Mutating a nanobody against a Tautonia sigma 54 modulation protein

The starting design is a 124-residue nanobody with no reliably modelled way of sitting on its target, the sigma 54 modulation protein / S30EA ribosomal protein from Tautonia. All structures and binding effects here are computed predictions, and none comes from an experiment.

Target sequence: MQLEIRHDRTPLDAKARDHIERRLGFALDRFSRRIDRVTVFLSDQNGPRGGQDLRCRVVVNLPAAEPVVVDATEAGLAPAIDRAAHRARHAVGSLLGRRRSYRPPD

Starting nanobody: QVQLQESGGGLVQAGGSLRLSCAASGRIFSNVIMGWFRQAPGKEREFVATVRFSNNFIVYADFVKGRFTLSRDNAKNMVYLQMNSLKPEDTAVYYCGANQRSGSLSNPSAFDYWGQGTQVTVSS

Backbone model:
């Protein structure tokens, strides 16, 4: 499993990069043999300081399936990453047929 | 207590390829993070690609854009960087680095061990 972080006009300091690496790594580790590449796109919806809304898009490329694409927009970078990582785990799990462990009957 | 030795640098034309190698010796932990950084004249050392050995988790810098591939040899504590579609902007000294005390994959300040560097020069 490979991770690439791309950012457009959003400053990416070492602390933010460490956070993305940890959260995406933890979220997707159990699928790592089935994932080719994970690309994280960061963008500021409101300005160069991170503003009110920061968008985190996660694209998960799998060798045998269509890419999984998830988004999260939050008031801060850390919560945007956290939500996007959670959504990526859910979406990859559903794609790979983890419905029995991921979604209880409702 | 970790020694790193790079090899594979050189002069190549734009669009060409090079393969860098890094051998680690000494007291290597199973959770070591190893990989590549680069430094062009007048610039700070920048992250290129690293791997955590315990789970084979690889991270790449944005500028790589699929042109470089990091790989490792589990048996030999070796890390490789296959560099394809090289551009003049890739000209730099490439350093192998190792981090055994933190979980950081890309922060140069977290890497305690460094090789002496290998020059990569990409001509037009």

Residues are numbered sequentially along each chain, with no antibody numbering scheme. Each mutant is built from and compared with the working design, meaning the best nanobody so far.

Problem: What does N to S at position 56, in the nanobody's CDR2 loop, do?

Solution: It is predicted to be deleterious. Serine is a shorter polar side chain, but neither version docks convincingly, so contacts cannot explain the difference. N56 stays.

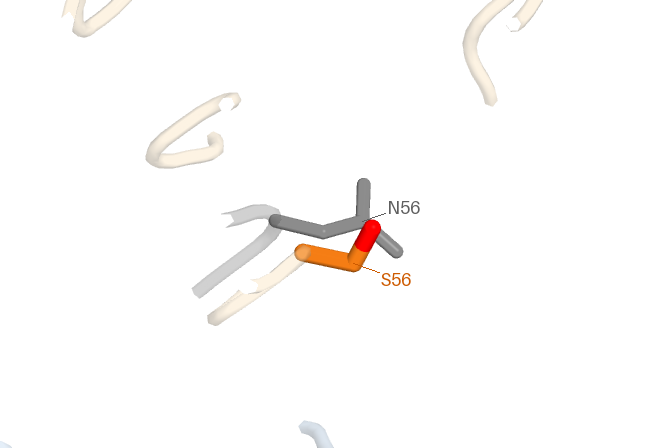
N to S at position 56, with the old side chain gray and the new one orange; target residues, blue when present, are too distant to draw here. Each close-up shows one of several predicted models, with close polar atoms joined by dashes; the text follows the consensus of the predictions, so the two can differ.

Problem: How does L to R at position 105, in the CDR3 loop, fare?

Solution: The mutation is predicted to be harmful and is dropped. A hydrophobic side chain becomes long and positively charged, but the nanobody's placement remains too uncertain to say why that matters.

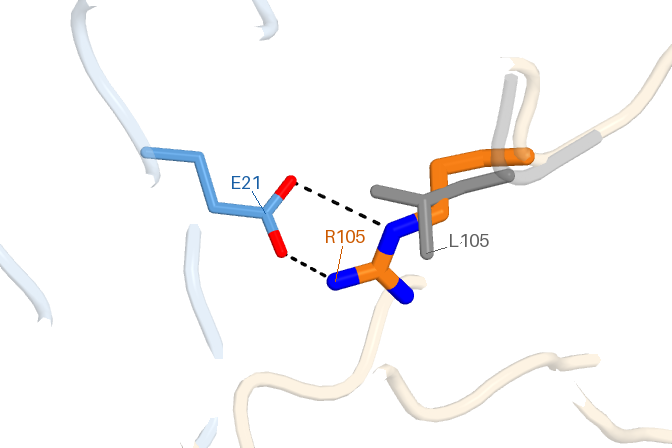
L to R at position 105 near target E21, with the old binder laid onto the new pose.

Problem: What about S to N at neighbouring position 106?

Solution: This is also predicted to be deleterious, so S106 remains. A small hydroxyl gives way to a larger amide, again with no dependable pose to interpret.

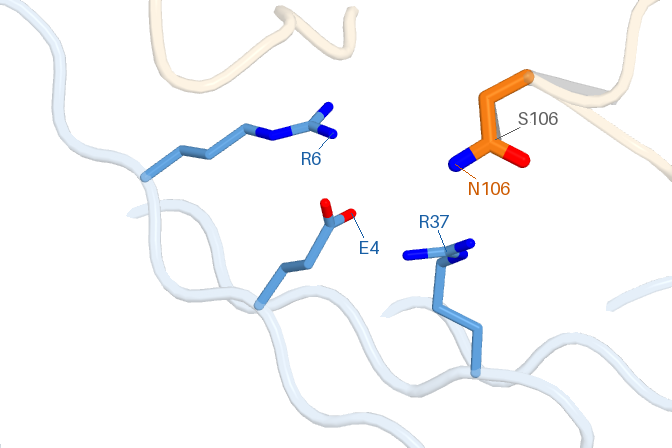
S to N at position 106 with target E4, R6 and R37, the old binder laid onto the new pose.

Problem: What happens with I to Y at position 58, in CDR2?

Solution: The modelled interface improves, and Y58 joins the working design. The nanobody now has a credible pose, in which Y58 rests against target Q2 and its backbone hydrogen bonds to the backbones of target M1 and L3. This is how neighbouring beta strands pair, and the broad aromatic ring may help steady the arrangement.

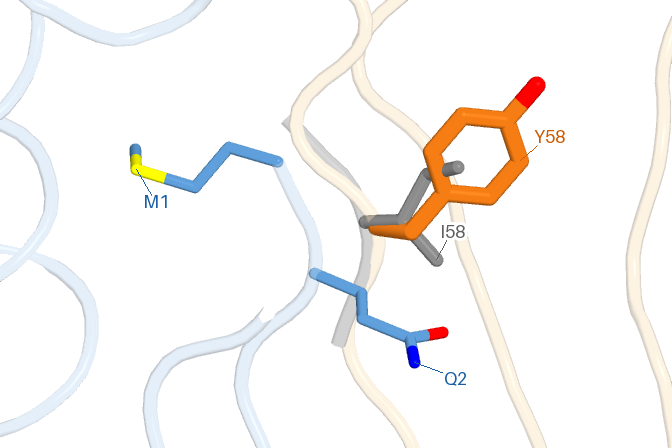
I to Y at position 58, beside target M1 and Q2.

Problem: What is the effect of L to I at position 105?

Solution: The modelled interaction gets weaker, and leucine stays. Both side chains touch E21 on the target's helix, but the backbone hydrogen bond from L105 to E21 is missing with isoleucine. Branching closer to the backbone may shift the loop.

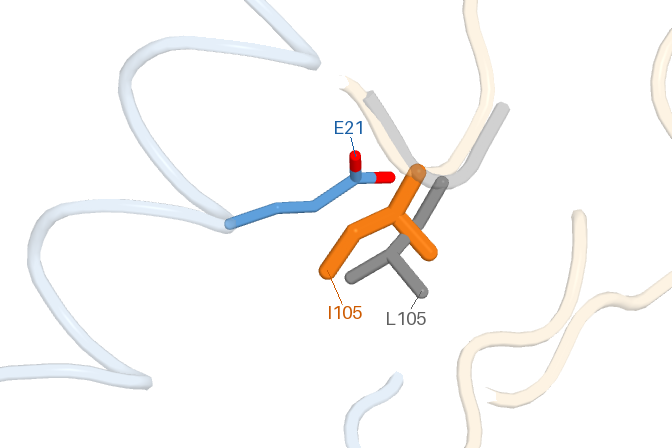
L to I at position 105, next to target E21.

Problem: What comes of pairing G to D at position 103 with S to H at position 104, both in CDR3?

Solution: The pair is predicted to be highly beneficial, and both mutations are kept. G103 has no consistent target partner, whereas negatively charged D103 lies against target R22 and forms a salt bridge with it. H104 preserves serine's hydrogen bond to target D18 and adds packing against D18 and R22.

Elsewhere, nanobody N56 gains a backbone hydrogen bond with target M1, and framework residue D62 gains a hydrogen bond to target H7 and a salt bridge with target R17. The nanobody gives up backbone hydrogen bonds from Y60 to target L3 and from L105 to target E21, plus the contact of S106 with target R17. A better match to the charged helix is a plausible explanation, though this mutant cannot divide the credit.

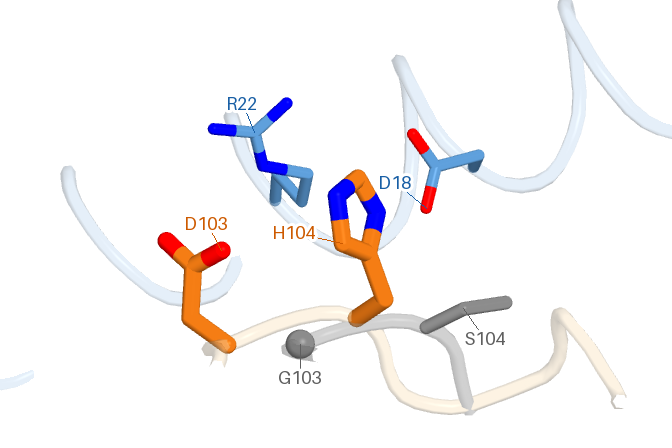
G to D at position 103 and S to H at position 104, with target D18 and R22.

Problem: With CDR3 changed, what does Y to I at position 58 do?

Solution: The reversion is predicted to be harmful, so Y58 stays. Isoleucine retains the backbone bonds to target M1 and L3 and still touches Q2. Strand pairing therefore does not require tyrosine here, and the contacts leave its advantage unexplained.

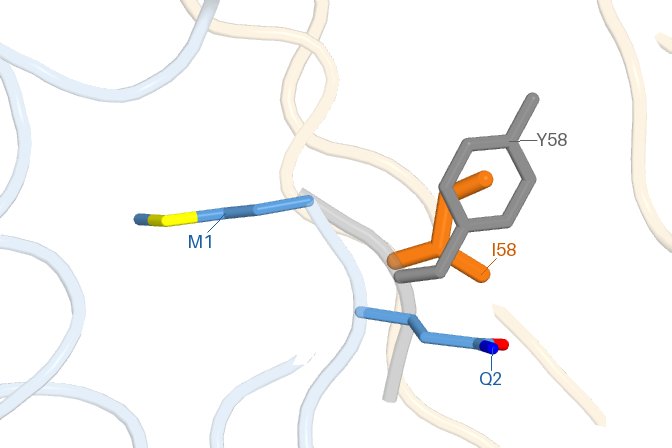
Y to I at position 58, beside target M1 and Q2.

Problem: How does N to H at position 56 turn out?

Solution: The modelled interface deteriorates, and N56 is retained. The backbone hydrogen bond with target M1 survives the bulkier ring, so the contacts offer no clear cause.

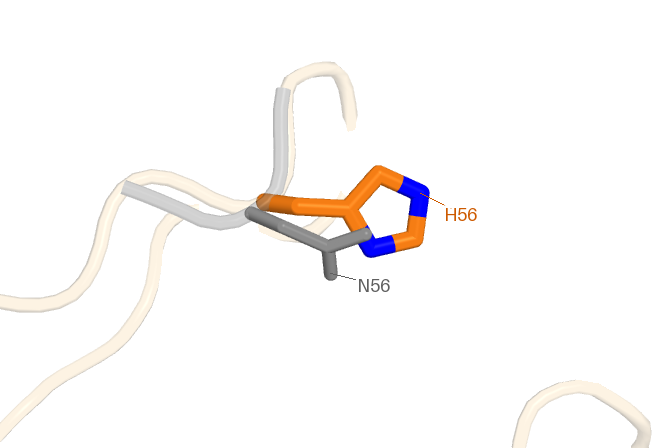
N to H at position 56, with no target residue near enough to draw.

Problem: What follows from F to L at position 57, in CDR2?

Solution: The modelled interaction gets much weaker, and the mutant is discarded. F57 nestles against target M1, L3 and G25, spanning strand and helix. Leucine only grazes these residues and E21, and nanobody D103 stops packing against target R22. Glycine has no side chain, so G25 probably leaves a hollow that a ring fills better.

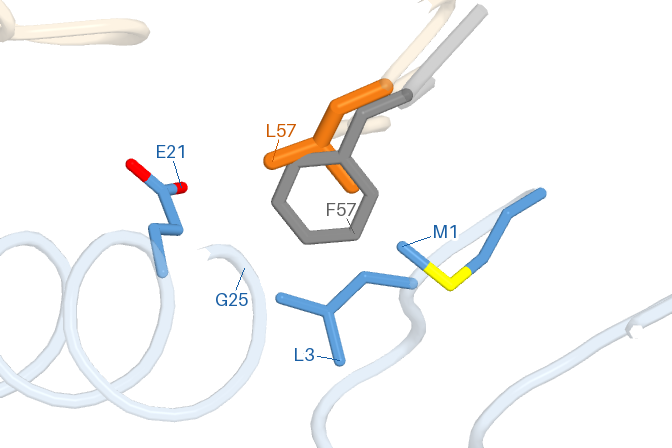
F to L at position 57, among target M1, L3, E21 and G25.

Problem: What does H to F at position 104 change?

Solution: It is predicted to be deleterious, so H104 stays. Phenylalanine still lies against target D18 and R22, but its nonpolar ring cannot hydrogen bond to D18, which may be the cost. Nanobody Y60 regains its backbone bond with target L3, while N56 loses its bond to target M1 and D62 its links to target H7 and R17.

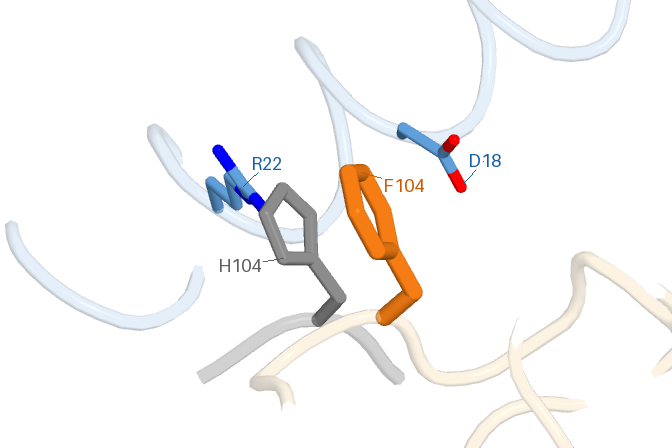
H to F at position 104, with target D18 and R22.

Problem: How does the working design respond to Y to D at position 58?

Solution: The modelled interface deteriorates sharply, and tyrosine remains. The backbone bonds to target M1 and L3 and the contact with Q2 all persist, so they do not explain the drop. One possibility is that aspartate, generally a poor strand former, strains this segment.

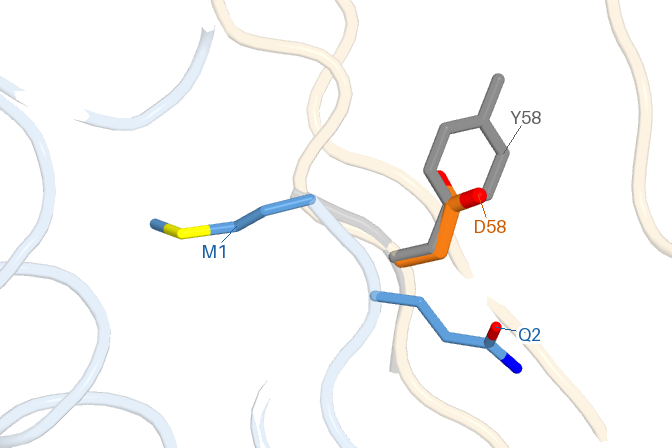
Y to D at position 58, beside target M1 and Q2.

Problem: What about L to F at position 105?

Solution: This is predicted to be harmful and is not kept. The ring still touches target E21, and nanobody N55 gains contact with target D29. However, nanobody F47 and V59 lose their packing against target R17 and L3 respectively, and D62 loses its hydrogen bond to target H7. The extra bulk may nudge the nanobody out of position.

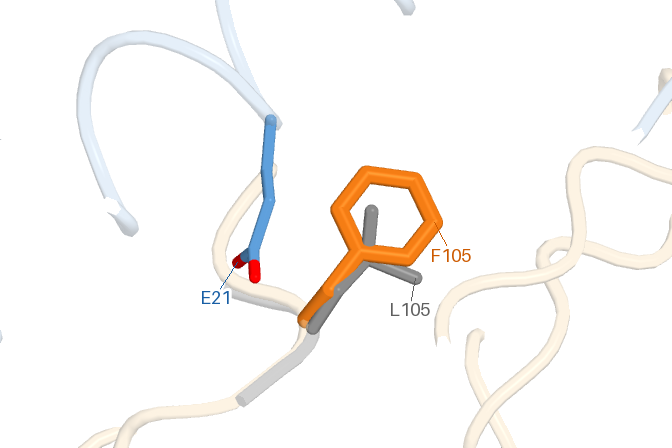
L to F at position 105, next to target E21.

Problem: What is the result of F to Y at position 57?

Solution: The modelled interaction gets stronger, and Y57 enters the working design. The ring keeps its contacts with target M1, L3 and G25 and now also meets E21. Tyrosine adds hydrogen bonds to the backbone of E21 and G25, suggesting that its hydroxyl fastens an already fitting ring to the helix.

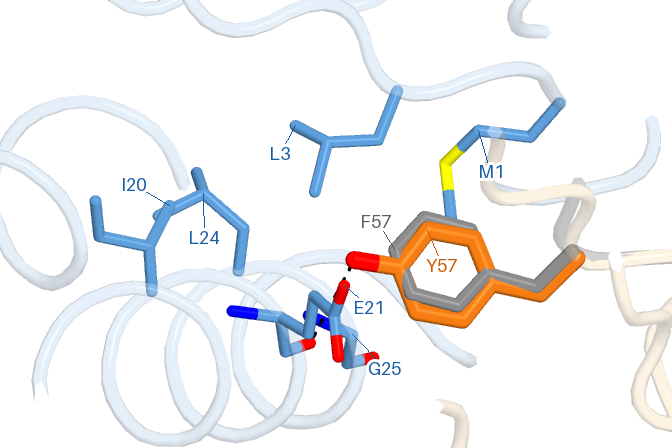
F to Y at position 57, among target M1, L3, I20, E21, L24 and G25.

Problem: What happens when D to S at position 103 accompanies L to K at position 105?

Solution: The pair is predicted to be strongly deleterious and is rejected. In the working design, D103 forms a salt bridge with target R22 and touches R22 and F26, while L105 rests on target E21. The mutant can no longer be placed reliably. Removing the acid opposite R22 could be responsible, but so could introducing lysine.

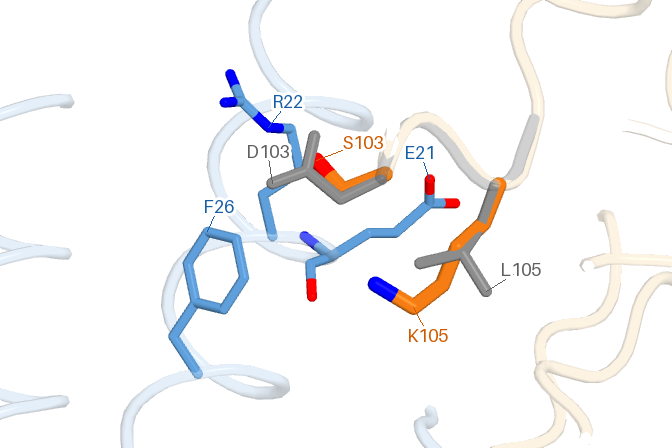
D to S at position 103 and L to K at position 105, laid onto the earlier design's pose with target E21, R22 and F26.

Problem: How does H to Y at position 104 compare?

Solution: It is predicted to be very harmful, so histidine stays. Tyrosine still covers target D18 and R22, but hydrogen bonds to R22 instead of D18. Nanobody Y60 trades its backbone bond to target R17 for one with L3, and D62 trades its polar links to target H7 and R17 for packing against R6 and H7. Both larger rings tried here lose the D18 bond and disturb D62, suggesting that histidine's size and polarity each matter.

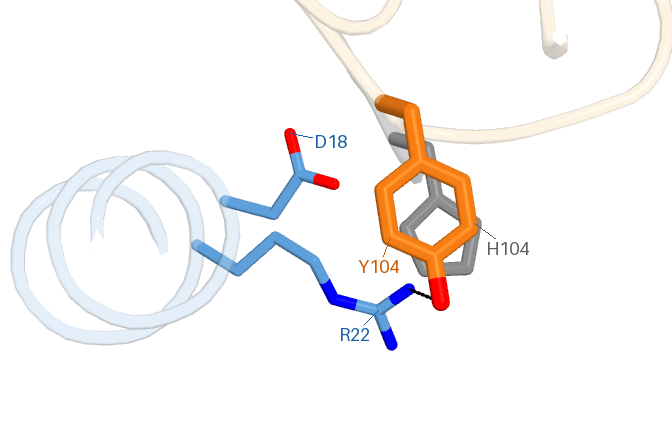
H to Y at position 104, with target D18 and R22.

Problem: What do N to K at position 55 and Y to E at position 58 do together in CDR2?

Solution: The modelled interaction gets far weaker, and neither is kept. N55 hydrogen bonds to target D29, whereas K55 leans on D29 without a salt bridge and makes a backbone hydrogen bond to target S32. E58 keeps the strand pairing but loses contact with target Q2. Nanobody D103 also loses its packing and salt bridge with target R22. Either mutation, or both, could be to blame.

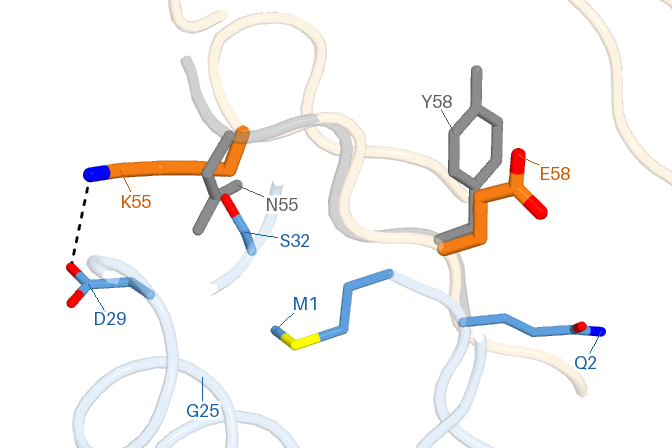
N to K at position 55 and Y to E at position 58, with target M1, Q2, G25, D29 and S32.

The best design overall carries F to Y at position 57, I to Y at position 58, G to D at position 103 and S to H at position 104. Its modelled interface is well defined and greatly improved over the start.

Final nanobody: QVQLQESGGGLVQAGGSLRLSCAASGRIFSNVIMGWFRQAPGKEREFVATVRFSNNYYVYADFVKGRFTLSRDNAKNMVYLQMNSLKPEDTAVYYCGANQRSDHLSNPSAFDYWGQGTQVTVSS

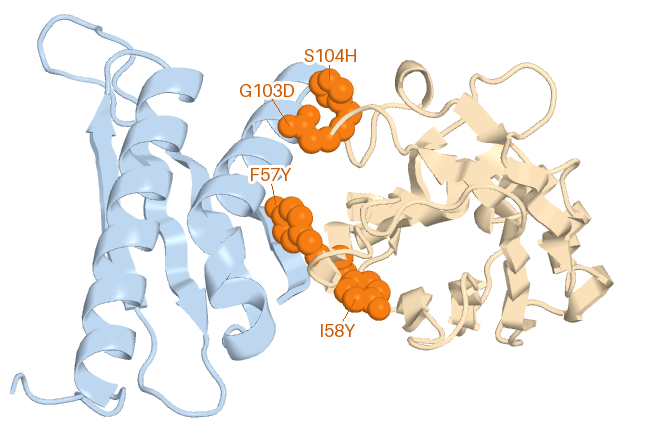
The final complex, with the target pale blue, the nanobody pale orange and the side chains that differ from the start as orange spheres.

The predictions favor a binder that holds both the target's first strand and the adjacent helix. Along the strand, nanobody positions 56 and 58 pair through their backbones, with asparagine and tyrosine the preferred side chains among those tried. Between them, position 57 does best with a hydroxyl-bearing ring that spans target M1, L3 and G25 and bonds to the helix backbone.

On the helix, the favored combination is an acid at nanobody position 103 facing target R22, histidine at 104 bonding to target D18, and leucine at 105 against target E21. Nanobody N55, V59, Y60, D62 and S106 supply supporting contacts. The predictions argue against a smaller aliphatic residue at 57, aspartate at 58, larger rings at 104 and the tested replacements for L105. They also suggest protecting the contact between nanobody D103 and target R22, since every mutant that loses it fares much worse.